A minibinder against a Streptomyces DUF11 protein

The target is a DUF11 domain-containing protein from Streptomyces, and the sequence shown may be a single domain of it.

Target sequence: MRGDLQPRRGPHVYPSEGSDTADGTGGTGPGSGPDGGPQAGSRAVTVVLGEAGATRTLRTGDDPLTLTVTVLNTTGGDAEDATDNLSVAAEGGTLSGGDVNVSLLAEDGSWRPIGHTARLTTATLPAGESRTHRVRISLPEGFPASVTRLRVTAFSNAGEETIT

The site is a group of β-strands and their neighboring loops. A 64-residue binder inserts its own strand between two of them and rests its helices on the adjoining surface.

Starting binder: RREIRIEPASARELRRLYLRYPGFSADFRRWLRRKGIRVSKDDRPLYMFNYLGENYREIERRVA

The predicted pose of the binder on its target:
């Protein structure tokens, strides 16, 4: 095939064939997302941070704030080597190591320090199962004076919201 | 003692900003260089989400 047959303005880009001539199973439903509909068994795991995503407050020097990260697999298959992740970012500033204390509750019941951008675990999550992480955030007295908000994000490499 | 808001931000919301962000790759690589971070392929999404969270307001204004 010559490259001219696939340029940005070729028939491939403009839907002269539309969804009507694919392999008969592909391209159904123009404009609708492939899994936006009622099809149960999402292709991706669900990740929930905190209790319904409510904003919390934390004072510098106070006891840590505990948050949960719950990963639920309703995809109908095992999520092999699923990686659960946490990111804490300062609005309008940059966090350095030590600016914020983030810890993960380990299986032995101890709190282990982790980075503010950290992998919580990598493990297969069997179909129909869930797992929950407990993390703590605290702010030392030297916390940057210009920062009034932290944005906390949890995600999975098996989730629909993954960036690649 | 100062009060800091701890705001959950959904990965879906940050991903939407990413999809509307022309020049993301160049700006993200510049940000990594400023921080002195060498990132593995497996860890790239961690840092990409951190970058989006850190610059959320500026990116949101740009695309609003």
């Amino acid at each position: 095939m010559r490259g001219d047959l696939q340029p940005r303005r070729g028939p491939h880009v403009y839907p002269s064939e539309g969804s009507d001539t694919a392999d008969g199973t592909g391209g159904t439903g123009p404009g609708s997302g492939p899994d936006g509909g009622p099809q149960a068994g999402s292709r991706a795991v669900t990740v929930v941070l905190g209790e319904a995503g409510a904003t919390r407050t934390l004072r510098t020097g106070d006891d840590p704030l505990t948050l949960t990260v719950t990963v639920l697999n309703t995809t109908g298959g095992d999520a092999e080597d699923a990686t659960d992740n946490l990111s804490v970012a300062a609005e309008g500033g940059t966090l350095s190591g030590g600016d914020v204390n983030v810890s993960l509750l380990a299986e032995d019941g101890s709190w282990r320090p982790i980075g503010h951008t950290a992998r919580l675990t990598t493990a297969t999550l069997p179909a129909g199962e869930s797992r929950t992480h407990r993390v703590r955030i605290s702010l030392p007295e030297g916390f940057p004076a210009s920062v009034t908000r932290l944005r906390v994000t949890a995600f999975s490499n098996a989730g629909e919201e993954t960036i690649t | 003692r100062r009060e800091i808001r701890i705001e959950p931000a959904s990965a879906r919301e940050l991903r939407r900003l990413y999809l509307r962000y022309p020049g993301f790759s160049a700006d993200f690589r510049r940000w990594l260089r400023r921080k002195g971070i060498r990132v593995s392929k497996d860890d790239r999404p961690l840092y990409m989400f951190n970058y989006l969270g850190e610059n959320y307001r500026e990116i949101e204004r740009r695309v609003a």

The binder's strand pairs with the target's Arg56 and Leu58 on one side and with Thr148, Leu150 and Val152 on the other. Its helices meet the target around Thr153, Phe155 and Ile163. All structures and binding outcomes here come from computer prediction, and none has been tested experimentally. Each round makes swaps in the binder's parent sequence, meaning the best design so far.

Round 1. Changing glutamate 54 to phenylalanine brings a large predicted loss. In the third helix, the binder's Glu54 lies against the target's Gly93 and Thr94 and hydrogen-bonds to the threonine. A phenyl ring cannot make that bond and may be too bulky for this loop, although the variant cannot be placed reliably enough to tell.

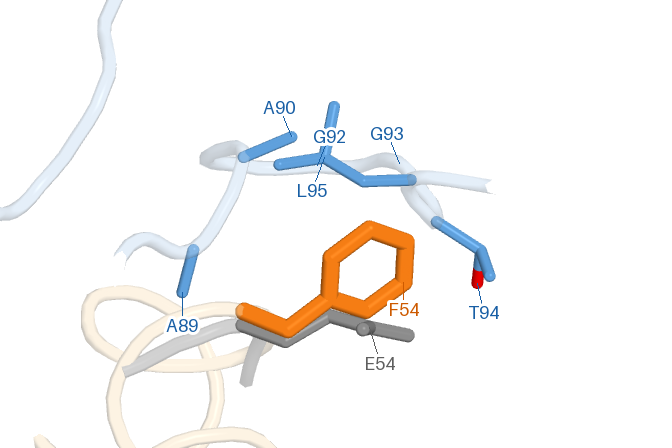
Glutamate 54 to phenylalanine, overlaid on the parent pose near the target's Gly93 and Thr94, with the old side chain gray, the new one orange and target residues blue. Only one of the repeated predictions is pictured each time, with dashes for its possible hydrogen bonds; only those that persist from model to model count as bonds in the text.

Round 2. Proline 8 to isoleucine, together with serine 25 to arginine, outperforms in silico and gives a new parent sequence. At the end of the binder's strand, Pro8 touches the target's Leu49, Gly53 and Ala54. Ile8 retains Leu49, reaches Glu51 and Ala52, and forms backbone hydrogen bonds with Gly53 and Ala54. Proline has no amide hydrogen to donate, so its replacement plausibly extends the strand pairing. Arg25, in the second helix, only grazes the target's Thr164, but its share is not tested separately.

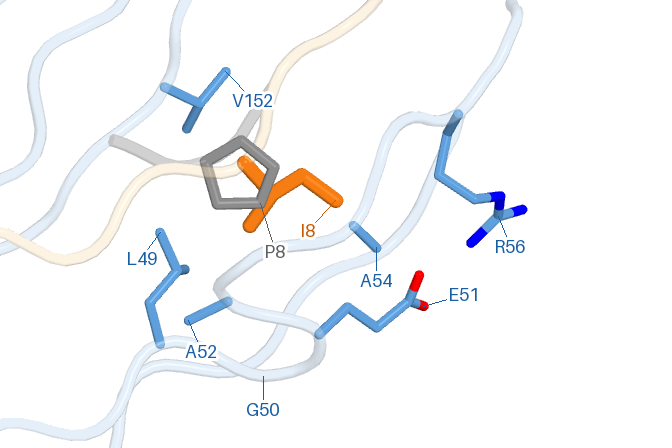
Proline 8 to isoleucine beside the target's Leu49, Glu51, Ala52 and Ala54.

Round 3. Alanine 11 to asparagine is computed to be strongly unfavorable. Early in the first helix, the binder's Ala11 touches the target's Glu161 and bonds through its backbone to Thr153. Asn11 instead meets the target's Thr164 and the backbone of Val47, and the binder moves. The original position probably has little room for a larger, polar group.

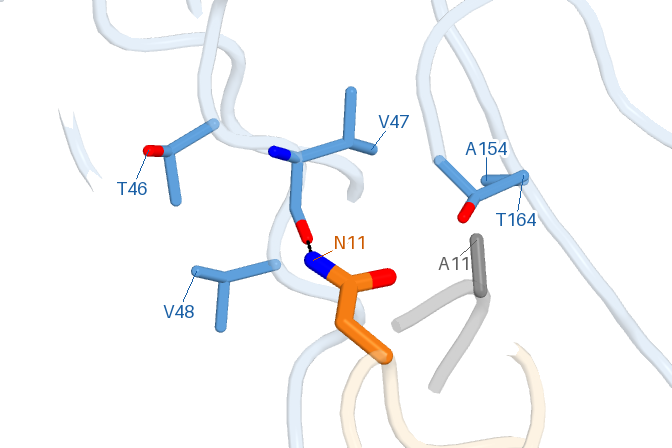
Alanine 11 to asparagine near the target's Val47 and Thr164, with the old binder overlaid on the new pose.

Round 4. For arginine 5 to aspartate with alanine 9 to valine, the predicted effect is positive, and both swaps enter the parent sequence. On the binder's strand, Arg5 sits close to the like charge of the target's Arg149, whereas Asp5 forms a salt bridge with it. Val9, just past the strand, repeats alanine's contacts with the target's Arg151, Val152 and Thr153. The binder's Glu7 also gains a salt bridge to Arg151. Relief of repulsion is a likely explanation, though valine may contribute.

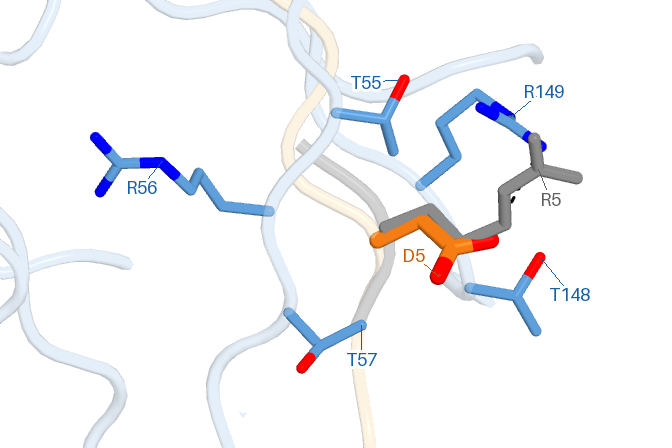
Arginine 5 to aspartate near the target's Thr55 and Arg149, with the old binder overlaid on the new pose.

Round 5. Arginine 1 to aspartate plus glycine 53 to arginine is expected to reduce affinity sharply. At the binder's tip, Asp1 trades a salt bridge with the target's Asp62 for one with Arg59. In the third helix, Gly53 offers only a backbone bond to the target's Arg151, while Arg53 adds a long cation against Ser87, Arg151 and Thr153. The binder repositions and its Glu7 loses the salt bridge to the target's Arg149. Crowding is plausible, but either swap could be responsible.

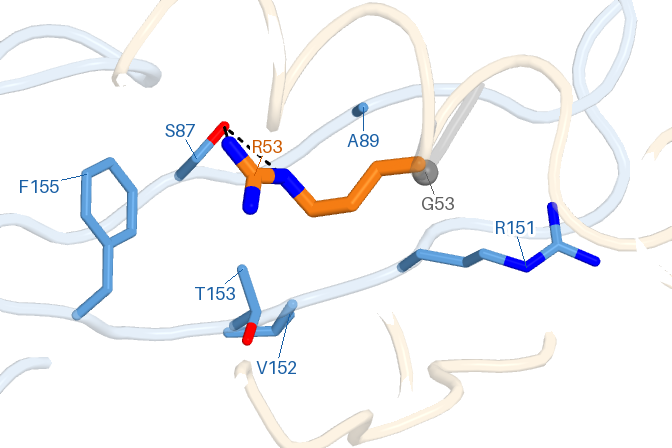
Glycine 53 to arginine among the target's Ser87, Arg151 and Thr153.

Round 6. The pairing of glutamate 7 to aspartate and tyrosine 21 to arginine underperforms in silico by a wide margin. The binder's Glu7 bridges the target's Arg149 and Arg151. The shorter Asp7 keeps only the Arg149 bridge, bonds to Thr55 and lies near the target's negatively charged Glu91. Binder loop position 21 has no lasting contact in either form. Lost reach at position 7 may therefore matter, though an indirect effect of Arg21 remains possible.

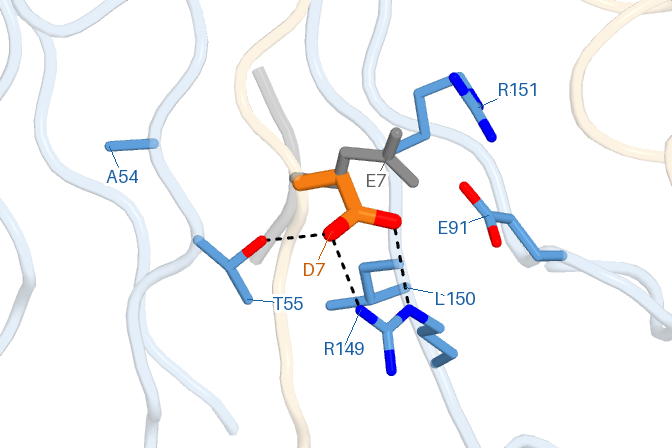
Glutamate 7 to aspartate near the target's Thr55, Glu91, Arg149 and Arg151.

Round 7. Glycine 53 to tryptophan, on its own, produces a large predicted loss. The new ring touches the target's Ala89, Arg151 and Thr153, but glycine's backbone bond to Arg151 disappears, as does the contact of the binder's Leu14 with Thr153. Taken with round 5, this suggests that the helix approaches the sheet too closely here for a big side chain.

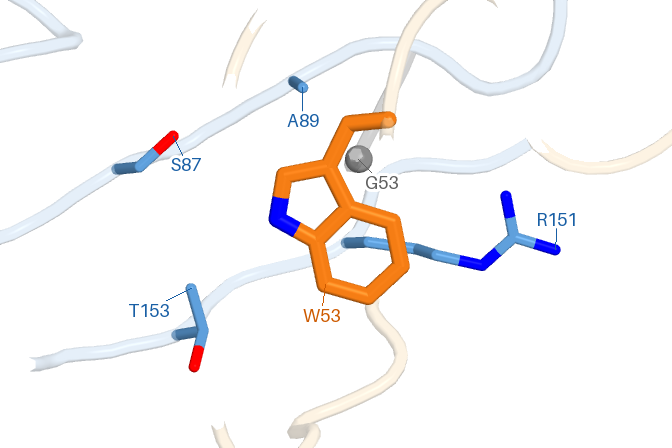
Glycine 53 to tryptophan against the target's Ala89, Arg151 and Thr153.

Round 8. The predicted effect of glutamate 7 to threonine is negative. The binder's Thr7 preserves strand pairing and hydrogen-bonds to the target's Thr55, but gives up the salt bridges to Arg149 and Arg151. Like aspartate, it seems too short to engage Arg151.

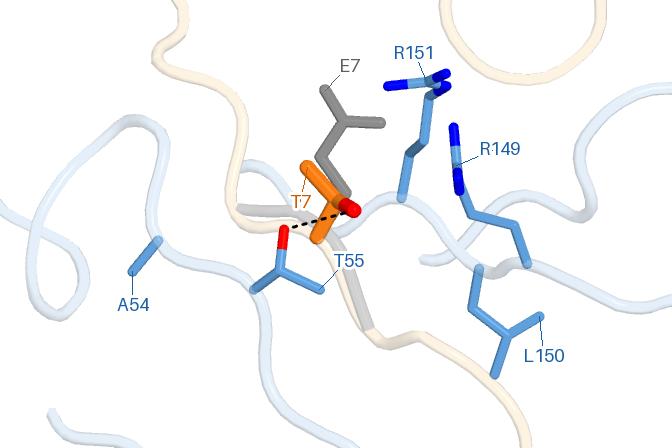
Glutamate 7 to threonine near the target's Thr55, Arg149 and Arg151.

Round 9. Isoleucine 4 to alanine with tyrosine 18 to glutamate is computed to be about neutral, and the parent sequence stands. The binder's Ala4 keeps its backbone pairing and touches the target's Phe143 and Thr148, but no longer Leu139 or Arg149. In the first helix, Glu18 loses tyrosine's contact with the target's Ile163. The binder settles somewhat differently, and the contacts do not explain why these losses cost so little.

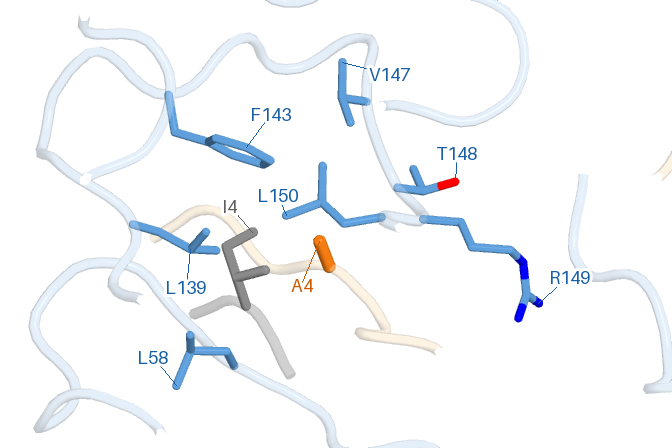
Isoleucine 4 to alanine beside the target's Leu58, Leu139, Phe143 and Thr148.

Round 10. Combining leucine 14 to glutamate and proline 22 to methionine is expected to reduce affinity greatly. The binder's Glu14 still touches the target's Thr153, but puts a charge where the first helix offered a nonpolar surface. Met22 brushes the target's Thr164 from a previously uninvolved loop position, and the binding arrangement changes. Burying a carboxylate or loosening the loop by removing proline could each account for the result.

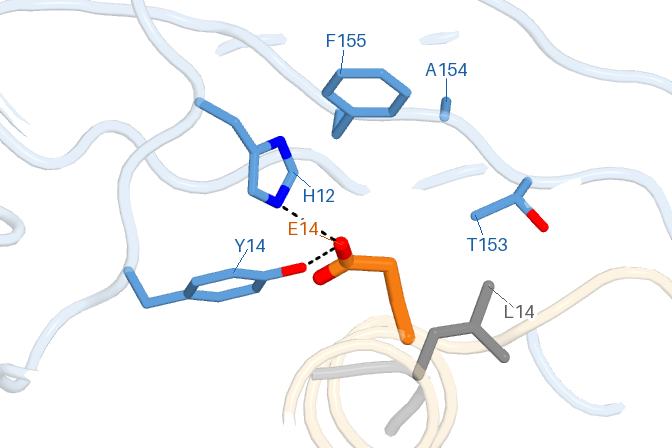
Leucine 14 to glutamate near the target's Thr153, Ala154 and Phe155.

Round 11. Glutamate 7 to isoleucine, made with tyrosine 56 to phenylalanine, leaves predicted binding essentially unchanged, and neither swap is adopted. The binder's Ile7 replaces salt bridges with nonpolar contact along the target's Arg149 and Arg151. Phe56, in the third helix, touches Arg151 as tyrosine does. Contact with the arginines' hydrocarbon stems may partly substitute for charge pairing, or the two swaps may offset each other.

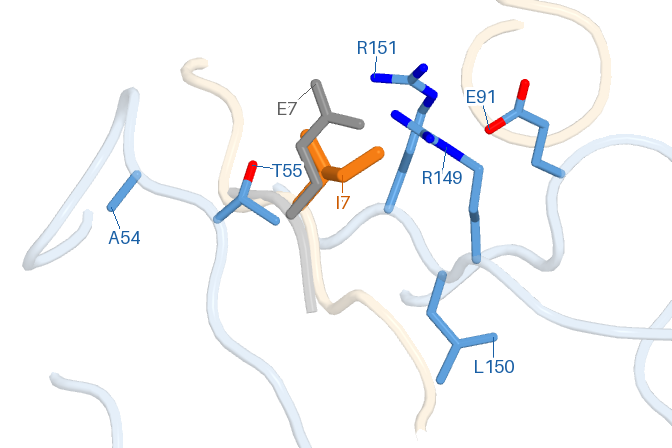
Glutamate 7 to isoleucine alongside the target's Arg149 and Arg151.

Round 12. Valine 9 to glutamate and proline 22 to glutamine together perform on a par with the parent sequence in silico, so it is retained. The binder's Glu9 keeps the backbone bonds and gains a salt bridge to the target's Arg151, while Glu7 loses its own. The bridge apparently just changes hands. The binder's Gln22, like proline, has no persistent target contact.

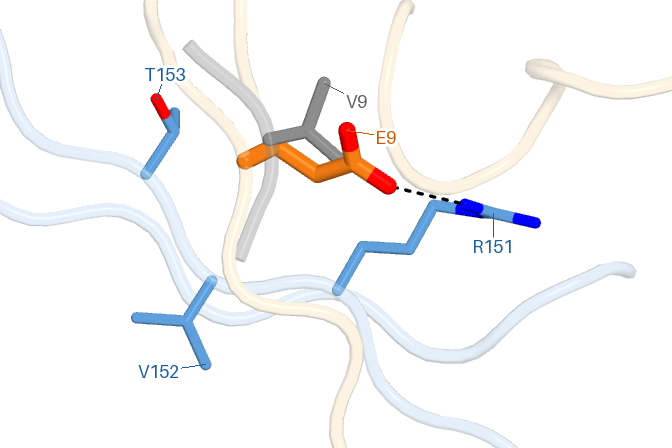
Valine 9 to glutamate near the target's Arg151, Val152 and Thr153.

Round 13. Arginine 15 to alanine is computed to be highly unfavorable. From the first helix, the binder's Arg15 lies along the target's Glu161 and hydrogen-bonds to the backbone of Glu160 and Thr162. Alanine reaches none of them, and the binder shifts. The arginine probably anchors its helix to this acidic stretch.

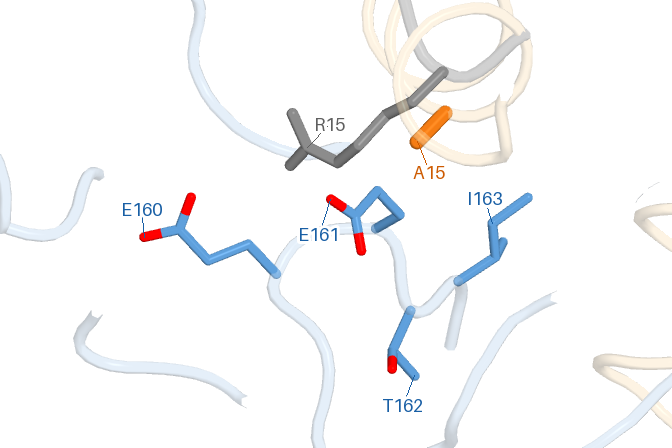
Arginine 15 to alanine beside the target's Glu160, Glu161 and Thr162.

Round 14. With aspartate 5 to serine and lysine 35 to leucine, the predicted effect is strongly negative. Serine cannot supply the salt bridge from the binder's Asp5 to the target's Arg149. Leucine cannot supply the hydrogen bond from Lys35, in the binder's second helix, to the target's Thr94. No dependable complex emerges, and the two costs cannot be separated.

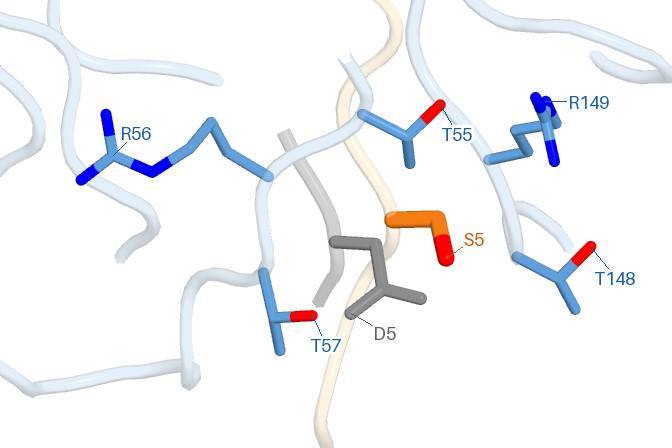
Aspartate 5 to serine near the target's Thr55, Thr148 and Arg149.

Round 15. Isoleucine 4 to leucine plus isoleucine 6 to tryptophan yields a large predicted loss. In the parent sequence, Ile4 contacts the target's Leu139 and Phe143, and Ile6 fits among Leu58, Leu65 and Leu150. The variant's placement is uncertain. Both swaps remove strand-favoring β-branched residues, but because position 4 tolerates alanine in round 9, overfilling by tryptophan is the likelier cause.

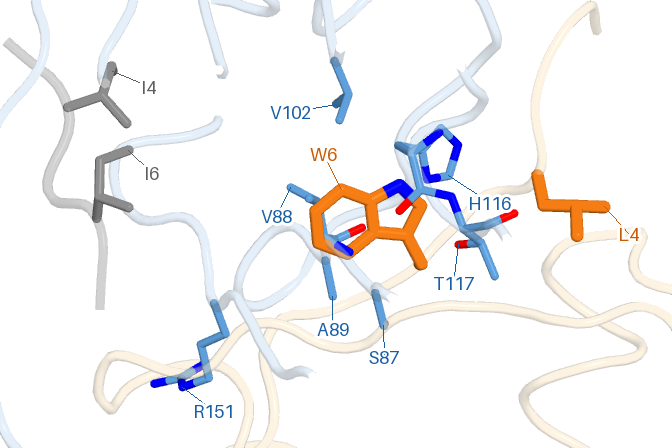
Isoleucine 4 to leucine and isoleucine 6 to tryptophan, overlaid on the parent pose, with the target's Ser87, Val88, Thr117 and Arg151 drawn.

Round 16. Tyrosine 56 to phenylalanine alone gives a predicted gain and is kept. The binder's ring still lies against the target's Arg151, so the hydroxyl appears dispensable. The binder's Ala11 and Phe49 gain contacts with the target's Thr153 while others lapse, leaving no clear explanation for the gain. In hindsight, Ile7 probably cancels this benefit in round 11.

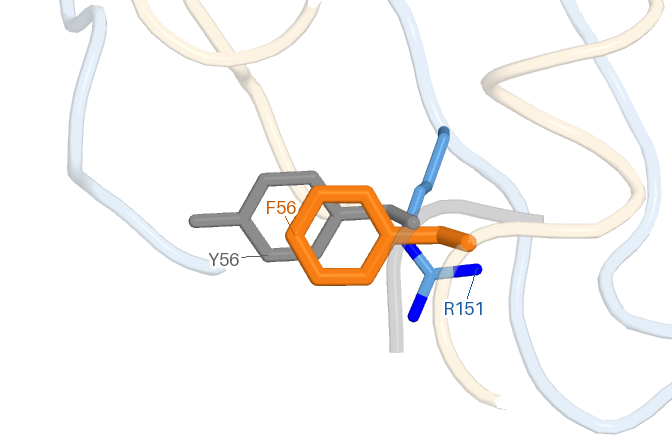
Tyrosine 56 to phenylalanine next to the target's Arg151.

The best design carries Asp5, Ile8, Val9, Arg25 and Phe56. It far outperforms the starting binder in silico, and its interface is predicted with confidence.

Final binder: RREIDIEIVSARELRRLYLRYPGFRADFRRWLRRKGIRVSKDDRPLYMFNYLGENFREIERRVA

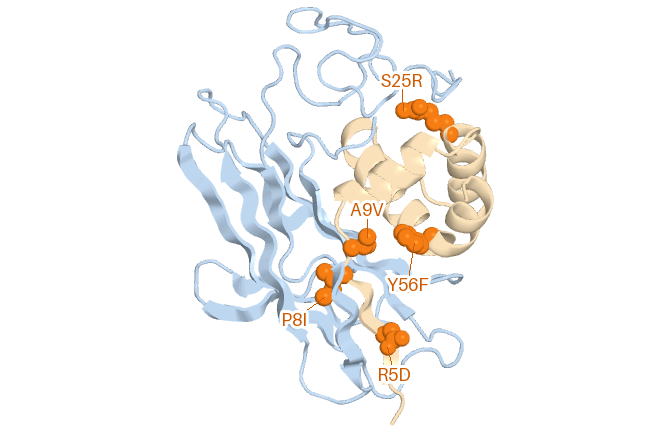
The final complex, with the target pale blue, the binder pale orange and side chains that differ from the start as orange spheres.

Against this target, the predictions favor a binder strand that pairs along both edges and alternates nonpolar and acidic side chains. Binder Ile6 and Ile8 meet the target's leucines, while Asp5 and Glu7 face its Arg149 and Arg151. Binder positions 4 and 9 appear more forgiving. In the binder's helices, the predictions favor small residues at 11 and 53, arginine at 15 for the target's acidic tail, and phenylalanine at 56 against Arg151. Leu14 and the polar Lys35 and Glu54 are worth retaining, and the binder's Pro45, Leu46 and Phe49 cover the target's Phe155 in the final model, though they are never varied.

The predictions argue against bulk at binder positions 11, 53 and probably 6, a short polar residue at 7, alanine at 15 and phenylalanine at 54. On the evidence of paired swaps, they also disfavor a positive charge at 5 and proline at 8.